User: The target is a DUF1330 domain-containing protein from Paracoccus litorisediminis.

Target sequence: MASSGINDAGPDRPASCIAAKAPRLQRKPMSAYFIISYDIVDFDMFQNYPPRVWDLLQEHGGELLVSDTEALQIEGERNMMHAIIRFPSQEQALACFNSDAYQNEIKQFRHGSTTNSQVVLARGFDPLTD

Starting minibinder: QSILDTFPGRPYRNYTTAEKRVLKAEAEGASKVTKGRFQASSGRYKAALKASARDEARSERERLKALNQYLHDLFRFFLLRDILAELAQ

A model of the two together, with the target as the first chain:
């Protein structure tokens, strides 16, 4: 869920299911966002994680909006890494997180190299519709 | 007007043959530059890891700075790699 992965422009396999069903929802799909922070304790191990997560995000439609190890501290204490990844839907975000590739291989490079992690999946908001 | 400005997060559509030719040339040029930047920042990041063994507080700031640049260069390079792969079919 980390700091890598810019969203692909490639075609989704059956991605158009949403487009075929609800015209009103097609104007504004319910985007979902992983909001992520953590500290890094093993920088050598950590470097294995971003390239792999990038490829995984492309496969699942994830778009890396923020990857910043130098975020400005405005209030409270910051972590070493802050990242935000947008998905077209919560379902796709969870499919990425629950994928075999992430759970059985990629996750270990971050879990083995970081502490004080917080990963939440938040819903997008459009004041005009919700 | 650079077509690359519409990636990522922008609708991608089929371009005409002329537009694809321009996009391919822009992506090829940008890809060489970003690969060089990625390789250079990767080297600086690894050097920062080696240097940091001597002064933990200063080295943490240096590692985070080097990691930030390395990741941004990596992601830019991977984006262009993926664009070129898509255009090549």
């Amino acid at each position: 869920m980390a700091s890598s992965g810019i969203n692909d422009a490639g075609p989704d396999r059956p991605a158009s299911c949403i487009a075929a069903k609800a015209p009103r929802l097609q104007r504004k799909p319910m985007s979902a966002y992983f909001i992520i922070s953590y500290d890094i304790v093993d920088f050598d191990m950590f470097q294995n994680y971003p390239p792999r997560v990038w490829d995984l995000l492309q496969e699942h439609g994830g778009e890396l909006l923020v990857s910043d190890t130098e975020a400005l501290q405005i209030e409270g204490e910051r972590n070493m890494m802050h990242a935000i990844i947008r998905f077209p839907s919560q379902e796709q975000a969870l499919a990425c997180f629950n994928s075999d590739a992430y759970q059985n291989e990629i996750k270990q490079f971050r879990h083995g190299s970081t502490t004080n992690s917080q990963v939440v999946l938040a819903r997008g908001f459009d004041p005009l519709t919700d | 007007q650079s077509i690359l400005d519409t990636f990522p997060g922008r609708p991608y559509r089929n371009y005409t043959t002329a537009e694809k030719r321009v996009l391919k040339a822009e992506a090829e040029g940008a890809s060489k530059v970003t690969k060089g930047r990625f390789q250079a920042s990767s080297g600086r990041y690894k050097a920062a890891l080696k240097a940091s063994a001597r002064d933990e507080a200063r080295s943490e700031r240096e590692r985070l700075k080097a990691l930030n640049q390395y990741l941004h260069d990596l992601f830019r390079f991977f984006l262009l790699r993926d664009i070129l792969a898509e255009l090549a079919q």

Expert: Every structure and effect described here comes from comparing computed predictions, not from measurement.

User: The first mutant combines K46Q, K65M, F75T and D82Y. Binder K46 grazes target Q47, K65 rests against target E70, F75 covers target P50, W54 and L64, and D82 hydrogen-bonds to target W54. What happens?

Expert: The predicted effect is strongly negative, and no reliable binding pose emerges. Replacing the F75 ring with a small polar threonine may leave a hydrophobic patch uncovered, but any of the four substitutions could contribute.

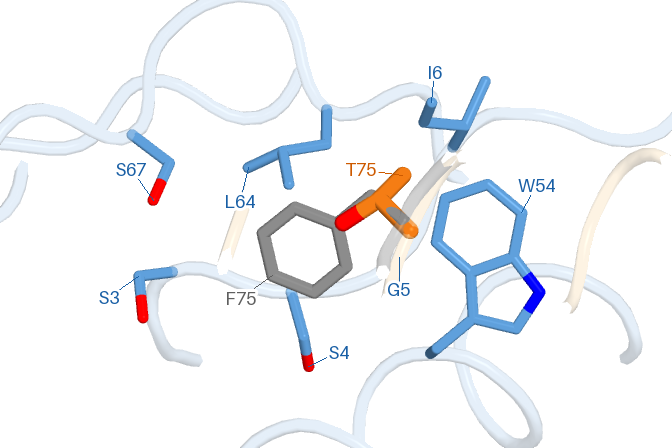
F75T near target W54, L64 and S67, with the old side chain in gray, the new one in orange and target residues in blue. These views use one predicted model apiece and draw its polar contacts as dashes; the text follows the consensus of the predictions, so the two can differ.

User: What about K65R alone, at the helix 2 position beside target E70?

Expert: The predicted effect is neutral. Arginine keeps the contact and adds a salt bridge to E70, while binder D82 ends up near the like-charged target D55. The two may offset each other, or the bridge may simply be worth little.

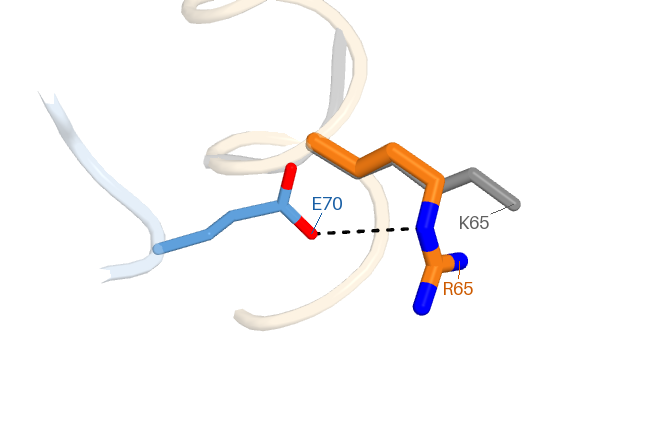
K65R beside target E70.

User: And K65R together with R63L? Binder R63 lies against target F43.

Expert: This is a better predicted binder, and it becomes the parent sequence. L63 still touches F43 and R65 bridges to E70, though binder L67 loses contact with target F46. Since K65R alone makes no difference, the gain probably comes from leucine, a more natural partner for an aromatic ring in a nonpolar cluster.

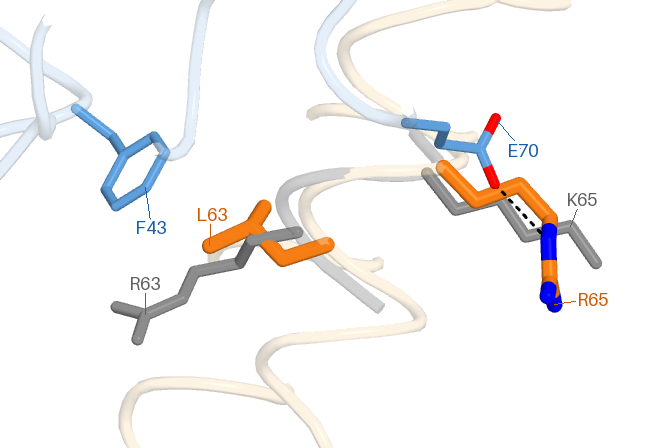
R63L and K65R with target F43 and E70.

User: One helical turn along, binder L67 touches target F43 and T69. How does L67R fare?

Expert: It is predicted to destabilize the complex severely, leaving no dependable pose. Arginine probably pushes a long, charged side chain into the nonpolar cluster around F43, where its charge is poorly accommodated.

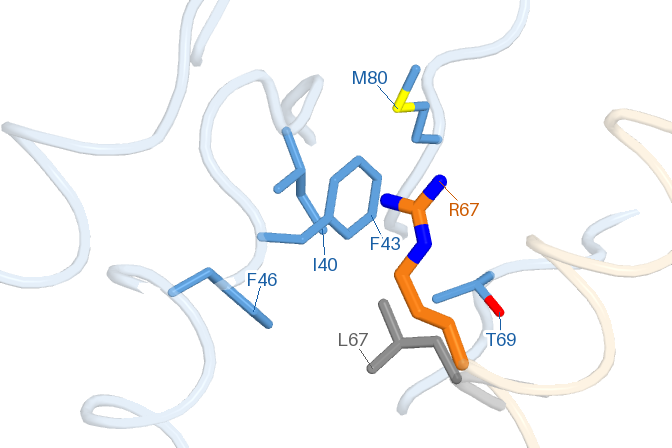
L67R among target I40, F43, F46, T69 and M80.

User: The next mutant has F75M and L79W. Binder F75 contacts target P50, W54 and L64, and L79 leans on that same tryptophan.

Expert: The modelled interface is about as good as before, so neither is kept. M75 retains target W54 and L64 and trades P50 for S67, while W79 stays on W54. Binder L49 and L67 also pick up target D44 and F46, respectively. Both replacements are sizeable and hydrophobic, which may be enough to keep this patch covered.

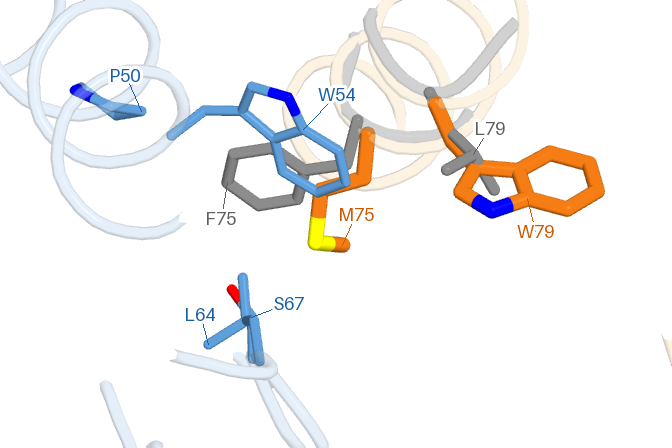
F75M and L79W with target P50, W54, L64 and S67.

User: Binder N68 nestles against target D68, T69 and E70 and hydrogen-bonds to all three, including the T69 backbone. What does N68L do?

Expert: The mutant is expected to be a much weaker binder, with no convincing pose. Leucine is similar in size to asparagine, but its side chain can neither donate nor accept hydrogen bonds. That likely strands several polar groups on the target.

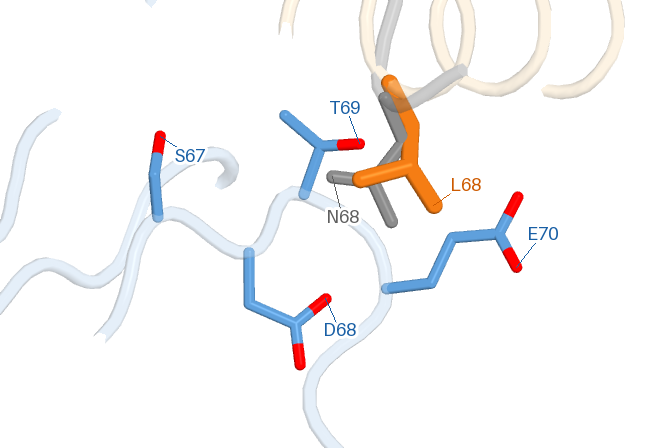
N68L beside target S67, D68, T69 and E70.

User: Consider L64F, L67A, L79A and R81F. Binder L64 touches target F43, T69 and M80, with a backbone hydrogen bond to T69. L67 meets target F43 and T69, L79 meets target W54, and R81 forms a salt bridge with target D55.

Expert: The modelled interface deteriorates sharply, and the binder cannot be placed with confidence. Phenylalanine may crowd position 64, the alanines remove hydrophobic bulk, and R81F removes a charge pair. Their shares cannot be separated.

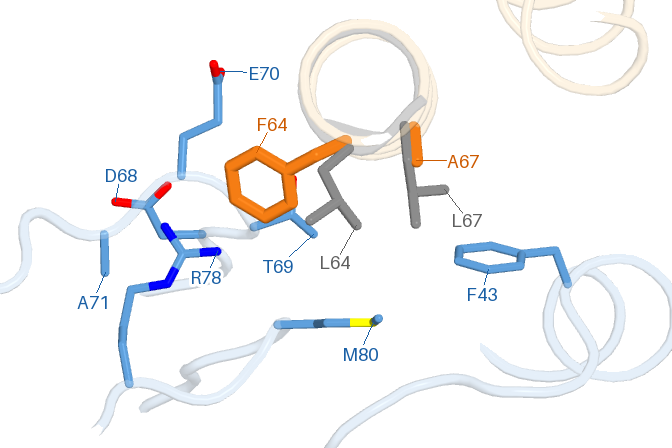
L64F and L67A near target F43, T69, R78 and M80.

User: What about Y45H, L67V, F75I and R81Q? Binder Y45, in helix 1, hydrogen-bonds to the backbone of target F43. L67 sits on target F43 and T69, F75 on target P50, W54 and L64, and R81 pairs with target D55.

Expert: This is a far poorer predicted binder, lacking a trustworthy pose. Valine and isoleucine are hydrophobic, but they branch close to the backbone and have less reach than the residues they replace. That could loosen the packing, as could disturbing the two polar contacts.

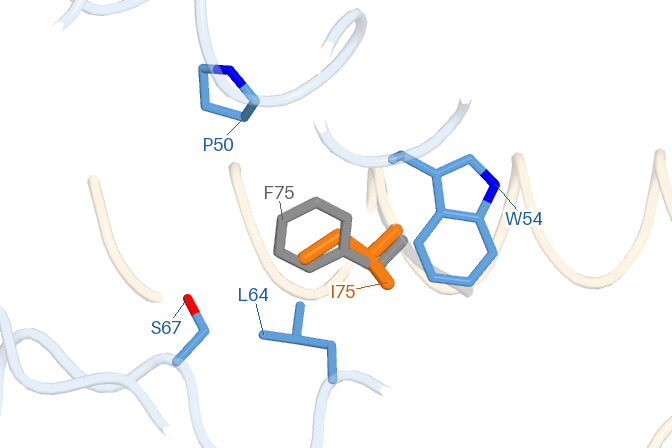
F75I with target P50, W54, L64 and S67.

User: Now L74D with F75V. Binder L74 lies over target P50 and P51, next to F75 on target P50, W54 and L64.

Expert: A large negative effect is predicted, and no credible pose is found. Aspartate brings a charge to two proline rings that cannot compensate for it, and valine covers less surface than phenylalanine. Either could undermine this patch.

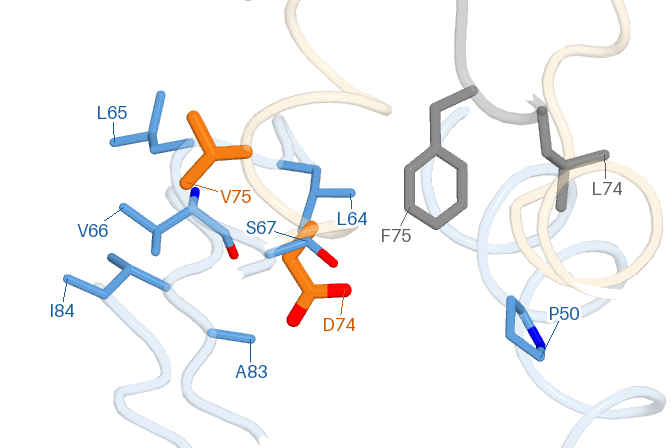
L74D and F75V near target P50, L64 and S67.

User: Binder F78 rests on target P51 and W54. How does F78L compare?

Expert: Predicted binding is essentially unchanged, and the parent sequence stays. Leucine reaches both residues, so an aromatic ring seems unnecessary here. Binder Y45 loses its hydrogen bond to target F43 without evident cost.

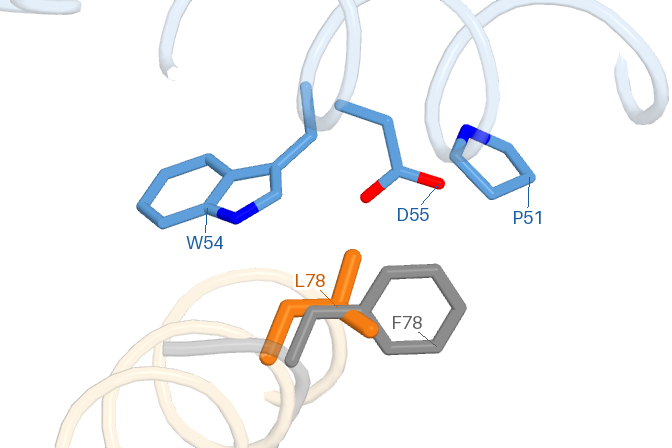
F78L with target P51, W54 and D55.

User: And L63V with L74Y? Binder L63 contacts target F43, and L74 contacts target P50 and P51.

Expert: The pair is predicted to destabilize the complex. V63 keeps F43, but Y74 holds only P51, and the pose shifts. Binder P11 gains target E63, while binder F78, R81 and D82 lose their links to target P51, D55 and W54, respectively. The bulky tyrosine may displace this end of helix 2, although valine could share the blame.

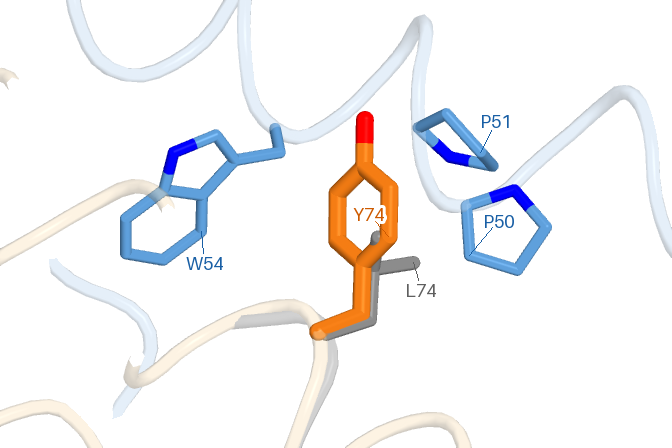
L74Y with target P50, P51 and W54.

User: Back in helix 1, binder L49 touches target F43. What comes of L49I?

Expert: The predicted effect is negligible, so it is not adopted. Isoleucine keeps F43 and adds target D44, and binder L67 regains target F46. Two nonpolar side chains of equal size appear interchangeable here.

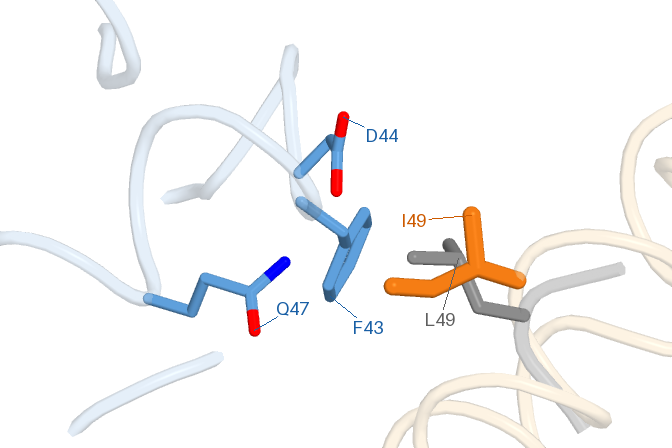
L49I beside target F43, D44 and Q47.

User: Another mutant pairs R65A with F78Y. Binder R65 has its salt bridge to target E70, and F78 lies on target P51 and W54.

Expert: It is expected to bind about as well as the parent sequence, which remains in place. A65 only brushes E70, while Y78 preserves both contacts. Together with K65R, this suggests that the salt bridge contributes little.

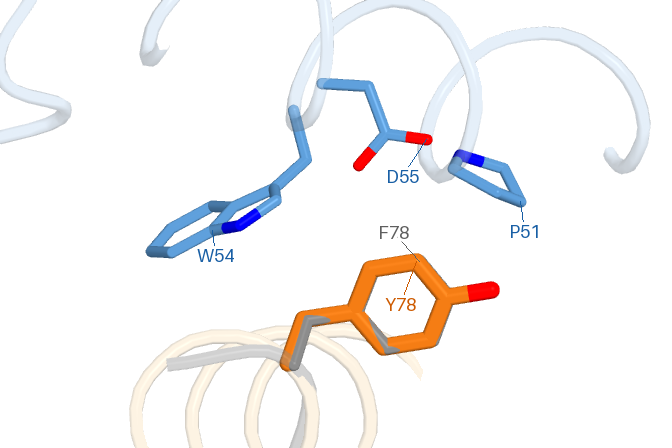
F78Y with target P51, W54 and D55.

User: What does L74F do on its own, where the binder's leucine meets target P50 and P51?

Expert: The modelled interface deteriorates. F74 keeps P51 but exchanges P50 for target W54. Binder F78 loses P51, and Y45 loses its hydrogen bond to target F43. The mutant containing L74Y also loses the F78 contact, so a ring at position 74 probably competes with its neighbour for space.

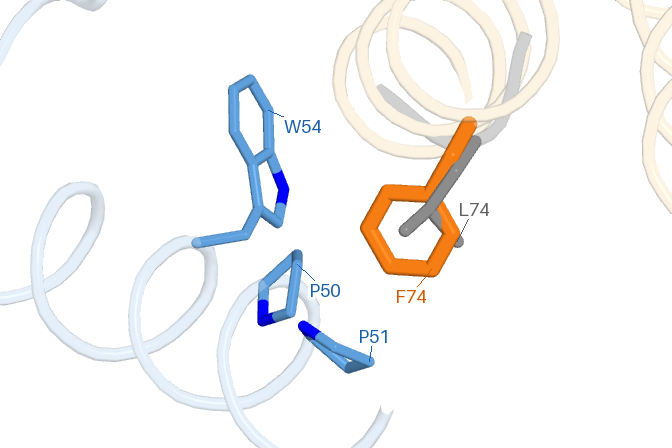
L74F with target P50, P51 and W54.

User: Take L63T, H72F, L74E and F75Y. Binder L63 touches target F43, and H72 hydrogen-bonds to the backbone of target S67. L74 covers target P50 and P51, and F75 covers target P50, W54 and L64.

Expert: Much weaker binding is expected, and the pose is left uncertain. Three substitutions add polar groups to hydrophobic contacts, while H72F removes a side chain capable of hydrogen bonding. The mismatch may be cumulative, and no single cause is isolated.

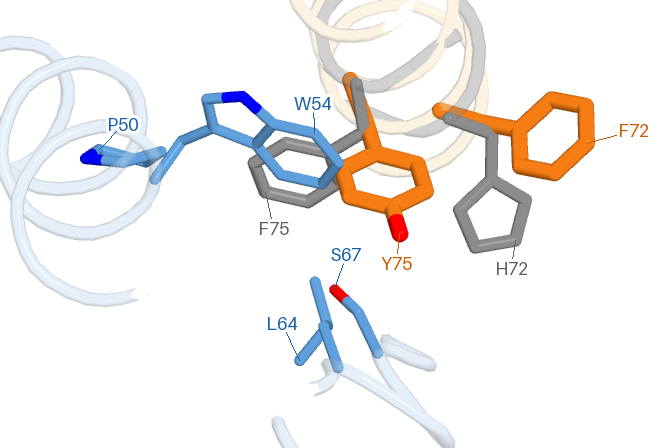
H72F and F75Y near target P50, W54, L64 and S67.

User: What about F7E, P8N, Y15A and K20L? The first three are in the binder's N-terminal loop and K20 is in helix 1. None has a consistent target contact.

Expert: The modelled interface improves greatly, making this the new parent sequence. The backbones of E7 and N8 hydrogen-bond to target E63. E7 also rests on target L65, while N8 lies against E63 and bonds to the backbone of target L64. A15 and L20 make no lasting contact.

In helix 1, binder F38 gains target F43 and Q47, and Q39 hydrogen-bonds to Q47. Binder Y45 loses its hydrogen bond to F43, and L49 its contact with it. The loop seems to dock along a target strand, perhaps helped by losing proline, which has no backbone NH, but the credit belongs to the four substitutions as a group.

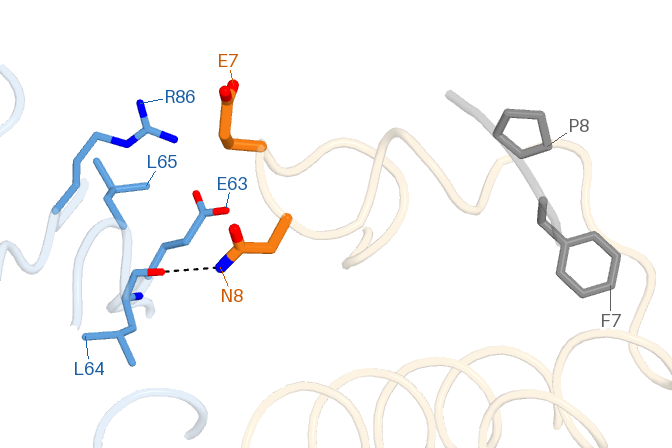
F7E and P8N with target E63, L64, L65 and R86.

User: Next come F38Q, S42H, L64I and L79T. Binder F38 touches target F43 and Q47, and S42 skims target F43 and D44. L64 contacts target F43, T69 and M80, and L79 contacts target W54.

Expert: This is a poorer predicted binder. Q38 hydrogen-bonds to Q47 and H42 to D44, and H42 touches F43. However, Q38, I64 and binder Y45 all lose F43, and T79 hardly reaches W54. Binder T6 takes over packing against target E63 from N8, and Q39 loses its bond to Q47. The new polar contacts apparently fail to repay the lost hydrophobic packing.

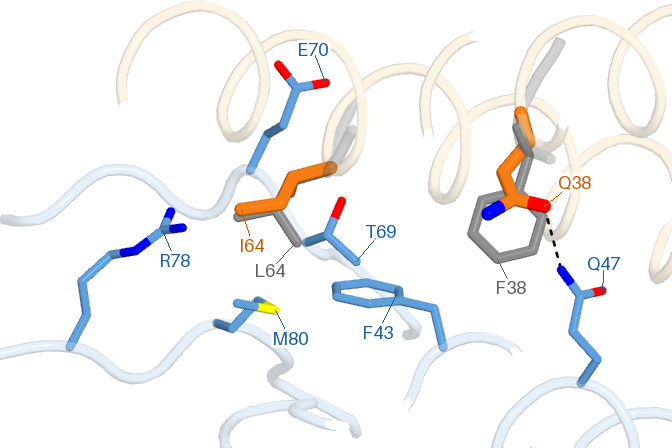
F38Q and L64I near target F43, Q47, T69 and M80.

User: Binder A51 sits in the loop after helix 1, without a persistent target contact. What is the effect of A51G?

Expert: The predicted effect is positive, and the substitution joins the parent sequence. G51 makes no regular contact either, but binder T6 gains a hydrogen bond to target E63. Glycine may ease the turn between the helices, though local contacts do not explain the gain.

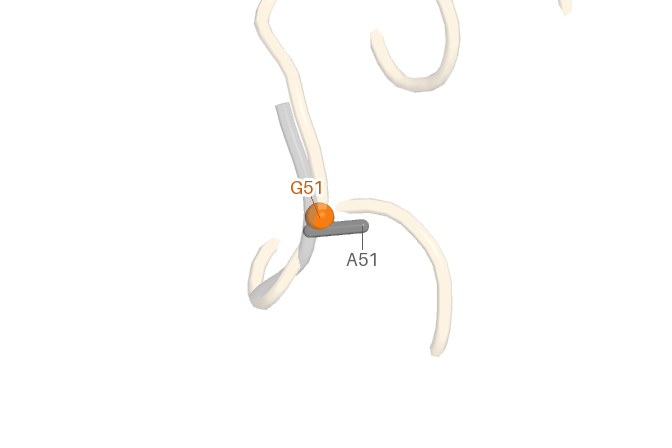
A51G, with no target residue close enough to be drawn.

User: And K46L, L64Y, L71R and R81V? Binder K46 and R81 form salt bridges with target D44 and D55, respectively. L64 touches target F43, T69 and M80, and L71 touches target P50.

Expert: They are predicted to destabilize the complex heavily, and no well-defined pose remains. Both salt bridges become impossible, tyrosine may overfill position 64, and arginine brings charge to a proline contact. Any of these could matter.

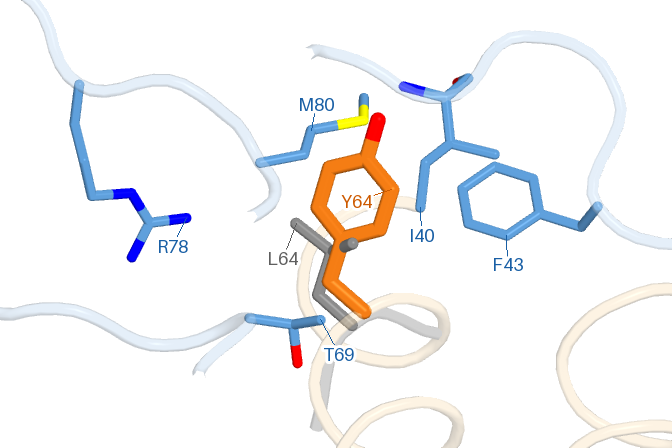
L64Y among target I40, F43, T69, R78 and M80.

User: Which design comes out best, and what does this target want?

Expert: The best carries F7E, P8N, Y15A, K20L, A51G, R63L and K65R, and it is a far better predicted binder than the start.

Final sequence: QSILDTENGRPYRNATTAELRVLKAEAEGASKVTKGRFQASSGRYKAALKGSARDEARSERELLRALNQYLHDLFRFFLLRDILAELAQ

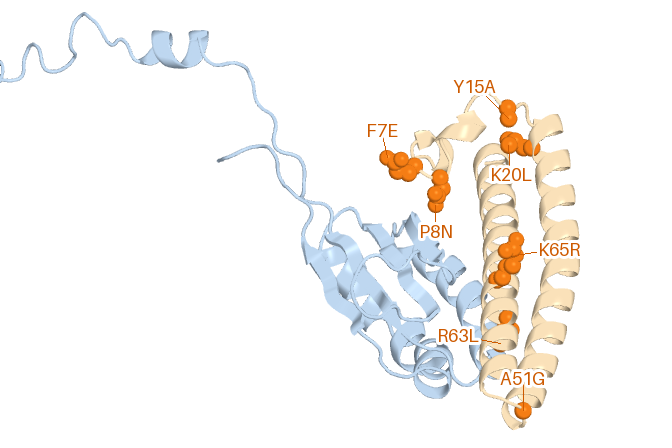
The final complex, with the target in pale blue, the binder in pale orange and side chains that differ from the start as orange spheres.

The predictions favor two hydrophobic patches with a polar anchor between them. Target F43 is surrounded by binder L63, L64 and L67, supported by F38 and Y45. Target P50, P51 and W54 are covered by binder L71, L74, F75, F78 and L79. Leucine suits position 74, while position 78 accepts phenylalanine, leucine or tyrosine. Position 75 appears to need a large nonpolar side chain, though it is never varied alone.

Between the patches, the models favor asparagine at binder position 68, hydrogen-bonding to target D68, T69 and E70. The largest predicted gain accompanies the docking of binder E7 and N8 along target E63, L64 and L65, and glycine is preferred at binder position 51.

A salt bridge from binder position 65 appears optional, and those from K46 and R81 are not tested in isolation. The predictions argue against arginine at 67, leucine at 68, aromatic rings at 74, and combinations that shrink the hydrophobic contacts or make them polar.